Engineer: The surface this nanobody covers is a stretch of strands and loops on a WW domain-containing protein from Bilateria.

The target sequence is MGETCRELPLPPGWEEAVDFDGRVFYIDHNLQRTSWIDPRDRLTKPHTFADCISTELPIGWEEFRDSEHGIYYIDHLNQLNQREDPRQMWHCHQQKMLED

The starting binder is QVQLQESGGGLVQPGGSLRLSCAASGLTRSLGIRGWFRQAPGKEREFVAMIILSPGYTDYADSVKGRFTISRDNGKNTVYLQMDSLKPEDTAVYYCAAARLGIDNWLDESNYESWGQGTQVTVSS

Predicted complex (target, then binder):
């Protein structure tokens, strides 16, 4: 019992779907929208880079492994991709701020 | 780049039917949502219907529910709008549009990034 992981239910009016490439996304019938971001992430993932522990990525970010193109990072909130690890960019920016 | 081409518009009497088609070409896999919008003379363009190509979820404006049906072919490159029980107030230019998954509001035309040229539907006696 204590070792059983329970997945949170989706909020009312939400549904999980799969696109033609097998990627999971979410349909919000309340606001008539689709989202790549799991609505439960606000309860289960760090909200900012400052809140991340170890190798975590904050809400809205996804590490994507493509056998052809390697690892890259998707920022779903801004609809952008990048090859640079955003956690490392955050670390560099924090170090520059401390040097002042 | 996705290109959209509507067809099937025309003149029809009240109570009649028309079937619009929207053929998509180009990089269609990036745009998983299709929508139909319409614009009557002197009015703003308004939402009619949409389909999420996978899993096939559809939504309709209240004004057309029960009369219009959006569907897709097996290849997912063409969507259709079956319009039954047509009324004079359905007279408009009908536009097909496409959007990415992850958009904020599928009723909002500004979220659709590809558009057809439009096809005229006229319902009159």
């Amino acid at each position: 019992m204590g070792e059983t992981c329970r997945e949170l239910p989706l909020p009312p009016g939400w549904e999980e779907a799969v696109d033609f490439d097998g990627r999971v996304f979410y349909i919000d019938h309340n606001l008539q929208r689709t989202s790549w971001i799991d609505p439960r992430d606000r309860l289960t993932k760090p909200h900012t880079f400052a809140d991340c522990i170890s190798t975590e990525l904050p809400i809205g970010w996804e590490e994507f492994r493509d056998s052809e193109h390697g690892i890259y990072y998707i920022d779903h909130l801004n609809q952008l991709n990048q090859r640079e690890d955003p956690r490392q960019m955050w670390h560099c920016h924090q170090q520059k701020m401390l040097e002042d | 780049q996705v290109q959209l081409q509507e067809s099937g518009g025309g003149l029809v009497q009240p109570g009649g039917s028309l079937r619009l088609s929207c053929a998509a070409s180009g990089l269609t896999r990036s745009l998983g949502i299709r929508g139909w919008f319409r614009q009557a003379p002197g009015k703003e363009r308004e939402f009619v219907a949409m389909i999420i190509l996978s899993p096939g979820y559809t939504d309709y404006a209240d004004s057309v529910k029960g009369r219009f049906t959006i569907s897709r072919d097996n290849g997912k490159n063409t969507v259709y709008l079956q319009m039954d029980s047509l009324k004079p107030e359905d007279t408009a230019v009908y536009y097909c549009a496409a959007a990415r998954l992850g958009i904020d509001n599928w009723l909002d035309e500004s979220n659709y990034e590809s558009w057809g040229q439009g096809t005229q539907v006229t319902v009159s006696s």

What does that surface offer?

Analyst: The target presents aromatic and aliphatic side chains at F20, F25, I27 and W36, and backbone hydrogen-bonding groups at V18, Q32 and T34. Numbering runs sequentially along each chain, without an antibody scheme. Every structure and binding outcome here is computed, not measured.

Engineer: Assume the binder takes the replacement S54D in CDR2. Is binding predicted to drop?

Analyst: Yes, it is predicted to drop. Serine hydrogen-bonds to the backbone of target V18 and rests against D19 and F20. The aspartate variant has no reliable pose, so I can only infer that a small hydroxyl suits this spot better.

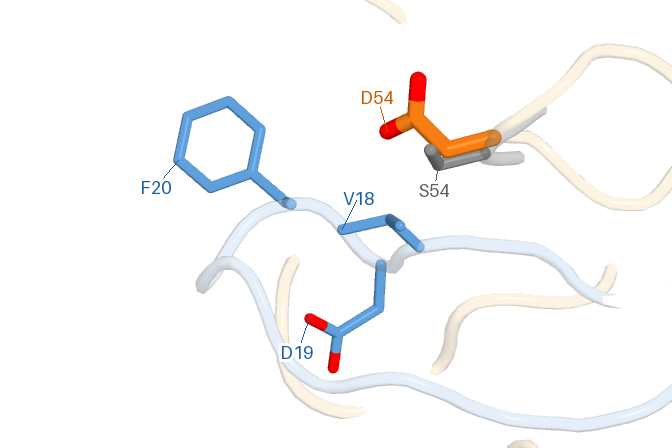
S54D near target V18, D19 and F20, with the old side chain gray, the new one orange and target residues blue. Each close-up shows one of several predicted models, with close polar atoms joined by dashes; a bond that most other predictions lack is treated as absent in the text.

Engineer: Does Y57T, also in CDR2, reduce the binder's hold?

Analyst: No, the predicted hold becomes firmer, and this variant becomes the baseline. Tyrosine packs against and hydrogen-bonds to target H29, whereas threonine only grazes E15, I27 and H29. Binder K76 also leaves target F20. These losses don't explain the gain.

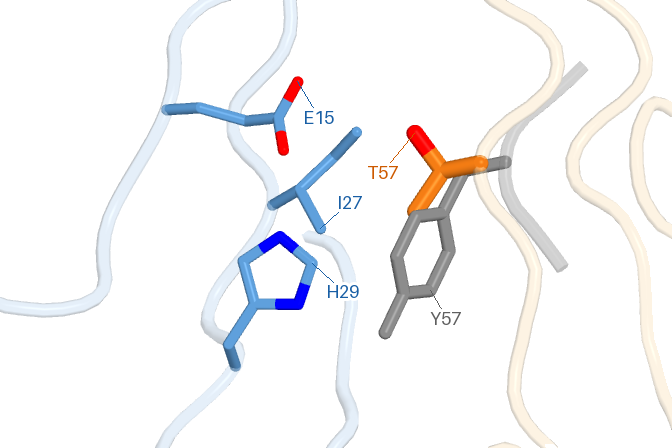
Y57T near target E15, I27 and H29.

Engineer: Choose one label for L53I with W106Y: beneficial, detrimental or neutral.

Analyst: Strongly detrimental, by prediction. Binder position 53 still meets target F20. In CDR3, tyrosine keeps tryptophan's contacts with target Q32 and R33 but loses I27 and T34, and binder P55 loses I27 too. The smaller ring may cover too little surface, though neither replacement is isolated.

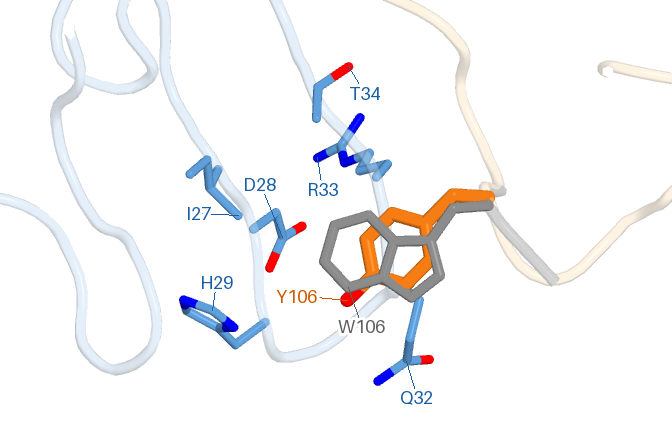
W106Y near target I27, Q32, R33 and T34.

Engineer: Assume L101I, G102S, D104E and L107Y enter CDR3 together. Is binding predicted to drop?

Analyst: No, it is predicted to stay about level, so the baseline stands. Isoleucine still packs against target F25 and W36, though the backbone bond to W36 goes. Serine keeps the backbone bond to target T34, glutamate stays peripheral, and tyrosine takes over leucine's contact with Q32.

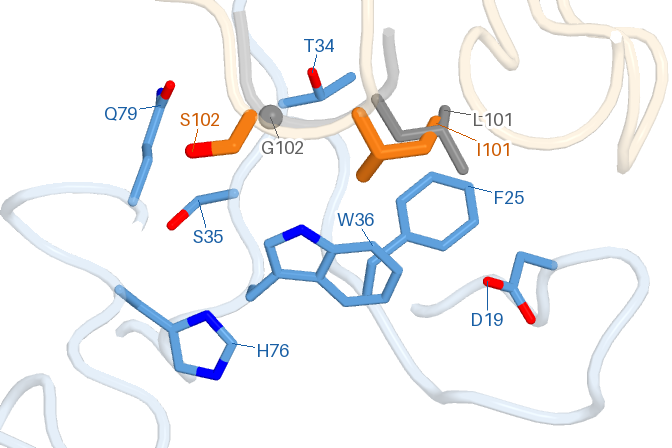
L101I and G102S near target F25, T34 and W36.

Engineer: Does L53I with D59N loosen the hold?

Analyst: Yes, the modelled hold is reduced. Isoleucine retains target F20, but binder S54 loses it, and asparagine drops aspartate's hydrogen bond to target Q32. A carboxylate may be the better partner for that amide, although L53I could share the blame.

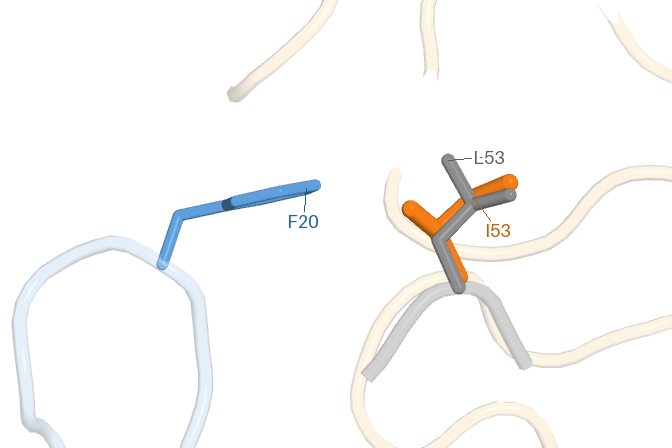
L53I near target F20.

Engineer: Which label fits L31Y with I103K?

Analyst: Beneficial in the predictions, and both join the baseline. Binder position 31, in CDR1, makes no lasting contact either way. Lysine gives up isoleucine's backbone bonds to target T34 and just brushes R33 and T34. Binder L101 gains packing on T34, while S54 loses target D19. This reshuffling gives no clear cause for the improvement.

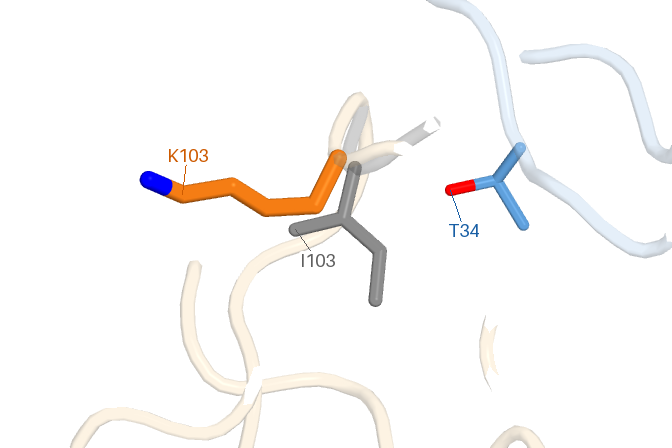
I103K near target T34.

Engineer: Suppose L53P and D104G are introduced. Is binding predicted to fall?

Analyst: No, it is expected to stay about the same, and neither is kept. Proline still meets target F20, and glycine, like aspartate, skims Q32 and R33. Binder N105 gains a hydrogen bond to target L31's backbone, while binder N74 and W106 lose packing on F20 and T34 respectively. These changes may offset each other.

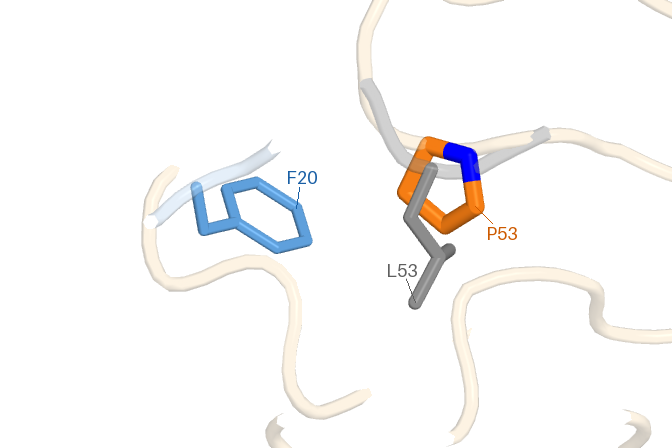
L53P near target F20.

Engineer: Do S54R, D59A, L101Y and K103Y together reduce the hold?

Analyst: Yes, the predicted hold is greatly reduced. Arginine loses the hydrogen bond to target V18, and alanine the one to Q32. The tyrosines add contacts, 101 with target D19 and 103 with W36, H76, Q79 and the T34 backbone. The additions apparently fail to compensate, but no single replacement can be blamed.

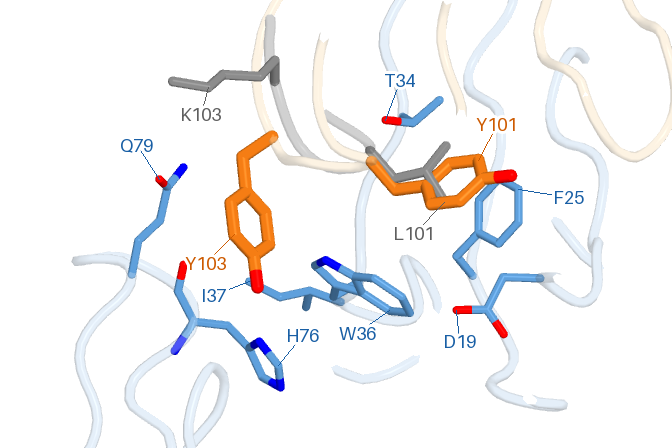
L101Y and K103Y near target D19, F25, T34, W36, H76 and Q79.

Engineer: Is S110K beneficial, detrimental or neutral?

Analyst: Neutral, as computed, so the baseline is unchanged. Neither serine nor lysine at this CDR3 position steadily touches the target, which probably explains the indifference.

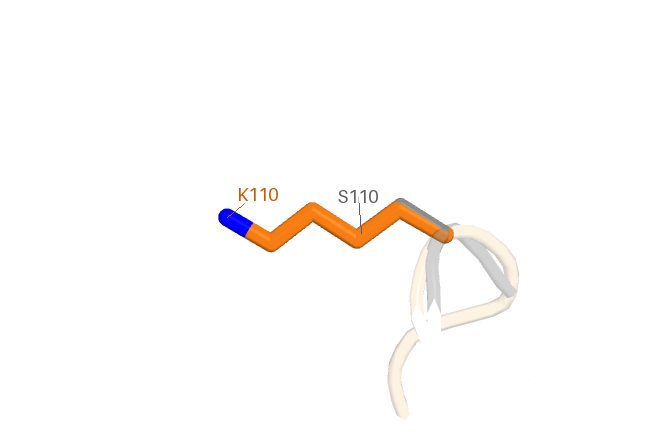
S110K, with no target residue close enough to be drawn.

Engineer: Assume I52Y, L53V, L101Y and G102L are combined. Is binding predicted to drop?

Analyst: Yes, it is predicted to drop sharply. In the baseline, binder I52 and L101 both lie against target F25, L53 meets F20, and G102 bonds through its backbone to T34. The variant has no dependable pose. Added bulk around target F25 is a possible cause.

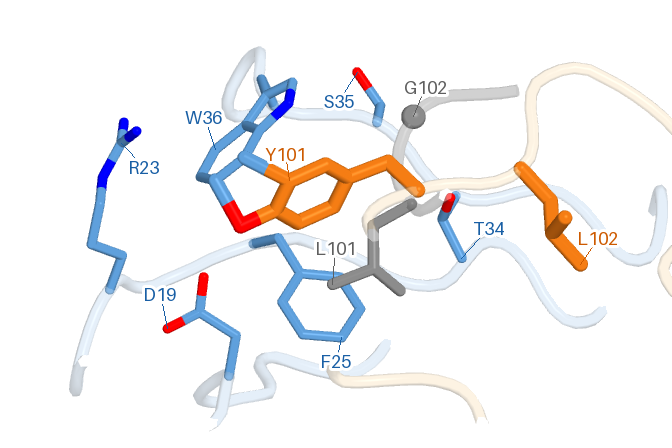
L101Y and G102L near target F25, T34 and W36.

Engineer: Does I52Y alone weaken the hold?

Analyst: Yes, the modelled hold is far weaker, again without a trustworthy pose. Isoleucine fits against target F25 and I27, where a long ring with a polar tip may find no room. This replacement could by itself account for the previous result.

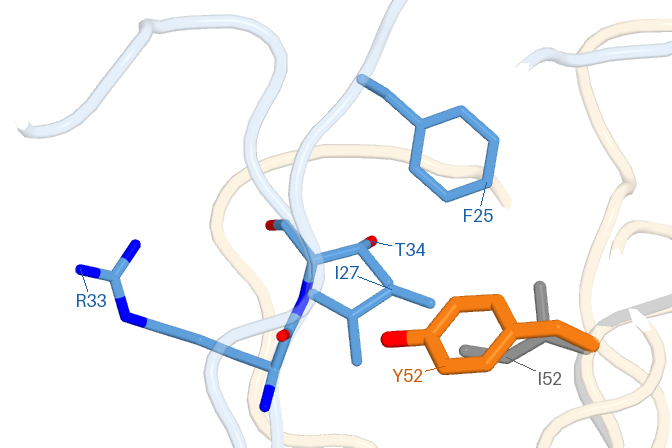
I52Y laid onto the earlier design's pose, near target F25 and I27.

Engineer: Choose a label for R29K, G102P, D104K and N105D together.

Analyst: Highly detrimental, by prediction. In CDR1, lysine loses arginine's salt bridge to target D21 and hydrogen bond to F20's backbone. Proline, which has no backbone NH, packs along target T34 to W36 but loses glycine's bond to T34. Binder K104 stays peripheral. Binder D105, K103 and T57 gain bonds to target Q32, T34 and E15 respectively, yet D59 loses Q32 and L101 loses W36. The losses seem to dominate.

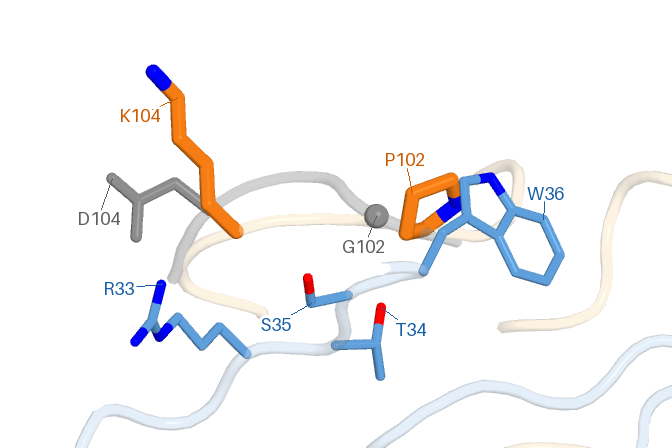
G102P and D104K near target R33, T34, S35 and W36.

Engineer: Suppose D59F and N105A go in. Is binding predicted to decline?

Analyst: Yes, a steep decline is predicted. Phenylalanine cannot make aspartate's hydrogen bond to target Q32 and finds no stable substitute. Alanine, like asparagine, only skims target L31, Q32 and R33. That points toward binder position 59, without isolating it.

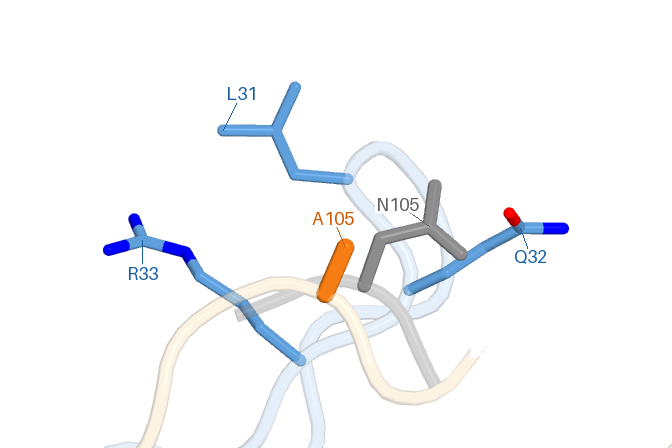
N105A near target L31, Q32 and R33.

Engineer: Does R29W reduce the hold?

Analyst: Yes, the predicted hold is reduced. Arginine's links to target D21 and the F20 backbone disappear, and tryptophan makes no lasting contact. The likely cost is giving up those interactions with nothing in return.

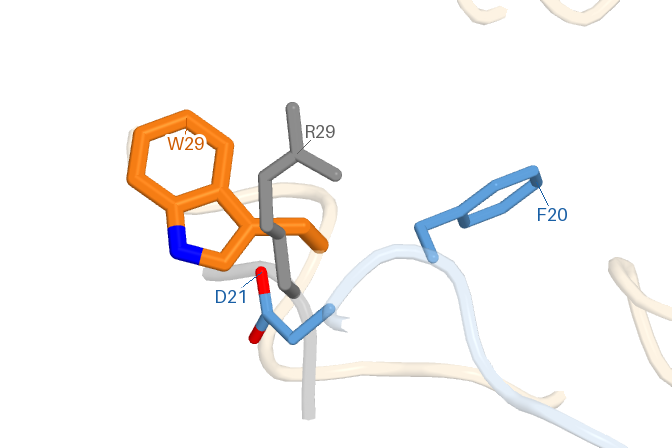
R29W near target F20 and D21.

Engineer: How would you label T57I, L101D, G102S and D104N together?

Analyst: Severely detrimental in the predictions, with no reliable pose. Binder T57 and D104 are marginal contacts, and G102S appears in an earlier level variant. I suspect L101D, which puts a charge where leucine meets target F25, T34 and W36, but that is an inference.

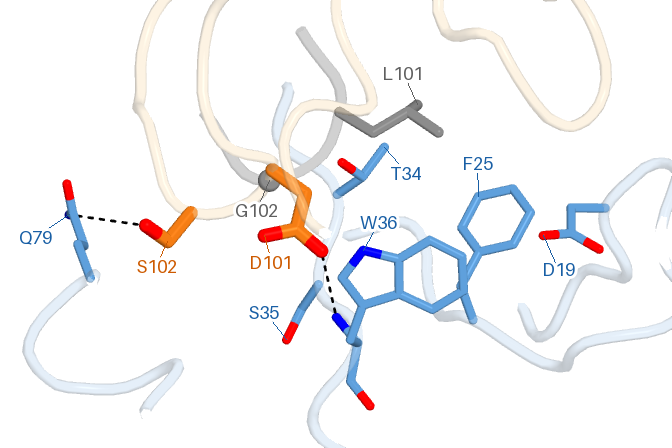
L101D and G102S near target F25, T34 and W36.

Engineer: Assume R29G, S54K, G102K and D104S are introduced. Is binding predicted to drop?

Analyst: Yes, it is predicted to drop a long way, and the pose is uncertain. Glycine cannot reach target D21 as arginine does, and long lysines replace small residues that bond to target V18 and T34. Crowding is plausible, while binder position 104 has little contact to lose.

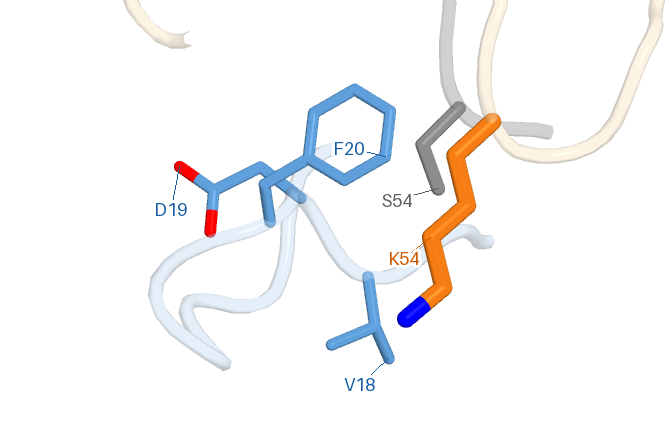
S54K near target V18, D19 and F20.

Engineer: Do R29N, G32N, P55T and S110K together loosen the hold?

Analyst: No, the predicted hold becomes firmer, and all are kept. Binder N29 gives up arginine's salt bridge and hydrogen bond but packs against target F20, as does N32, where glycine had no steady contact. Threonine touches target A17 and I27 more lightly than proline, binder S54 regains D19, and K110 stays clear. Fuller enclosure of F20 may help, though no replacement earns individual credit.

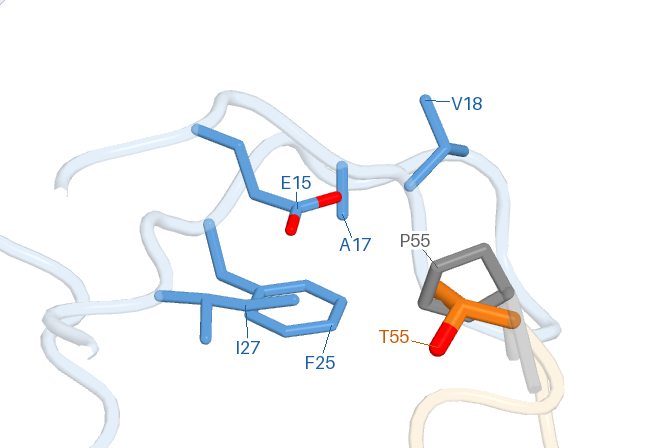
P55T near target A17, V18, F25 and I27.

Engineer: Which design comes out best overall?

Analyst: That last variant, carrying R29N, L31Y, G32N, P55T, Y57T, I103K and S110K. It is predicted to bind far better than the start, with moderate confidence in the modelled interface.

Its sequence is QVQLQESGGGLVQPGGSLRLSCAASGLTNSYNIRGWFRQAPGKEREFVAMIILSTGTTDYADSVKGRFTISRDNGKNTVYLQMDSLKPEDTAVYYCAAARLGKDNWLDEKNYESWGQGTQVTVSS

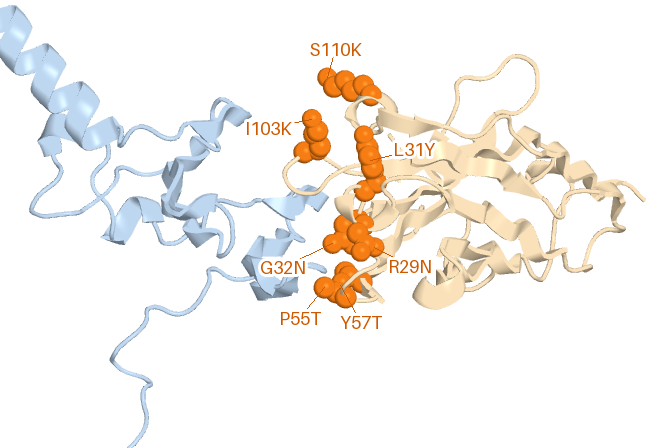
The whole final complex, with the target pale blue, the binder pale orange and side chains that differ from the start as orange spheres.

Engineer: What does this target want from a binder?

Analyst: The predictions favor aliphatic side chains on its hydrophobic face: binder I52 against target F25 and I27, and leucine, or possibly isoleucine, at 101 against F25 and W36. They favor binder W106 spanning target I27 and Q32 through T34, and binder N29, N32, L53 and N74 gathered around target F20. The salt bridge to target D21 appears dispensable in that arrangement.

For hydrogen bonds, they favor binder S54 at target V18's backbone, D59 at Q32, and a small residue at 102 beside T34. Threonine is preferred over tyrosine at binder 57, while 104 and 110 look permissive.

The clearest replacements to avoid are I52Y, S54D and R29W, each predicted to weaken binding alone. Combined variants also argue, less directly, against removing binder D59, shrinking W106, putting a charge at 101 or adding bulk at 54 or 102.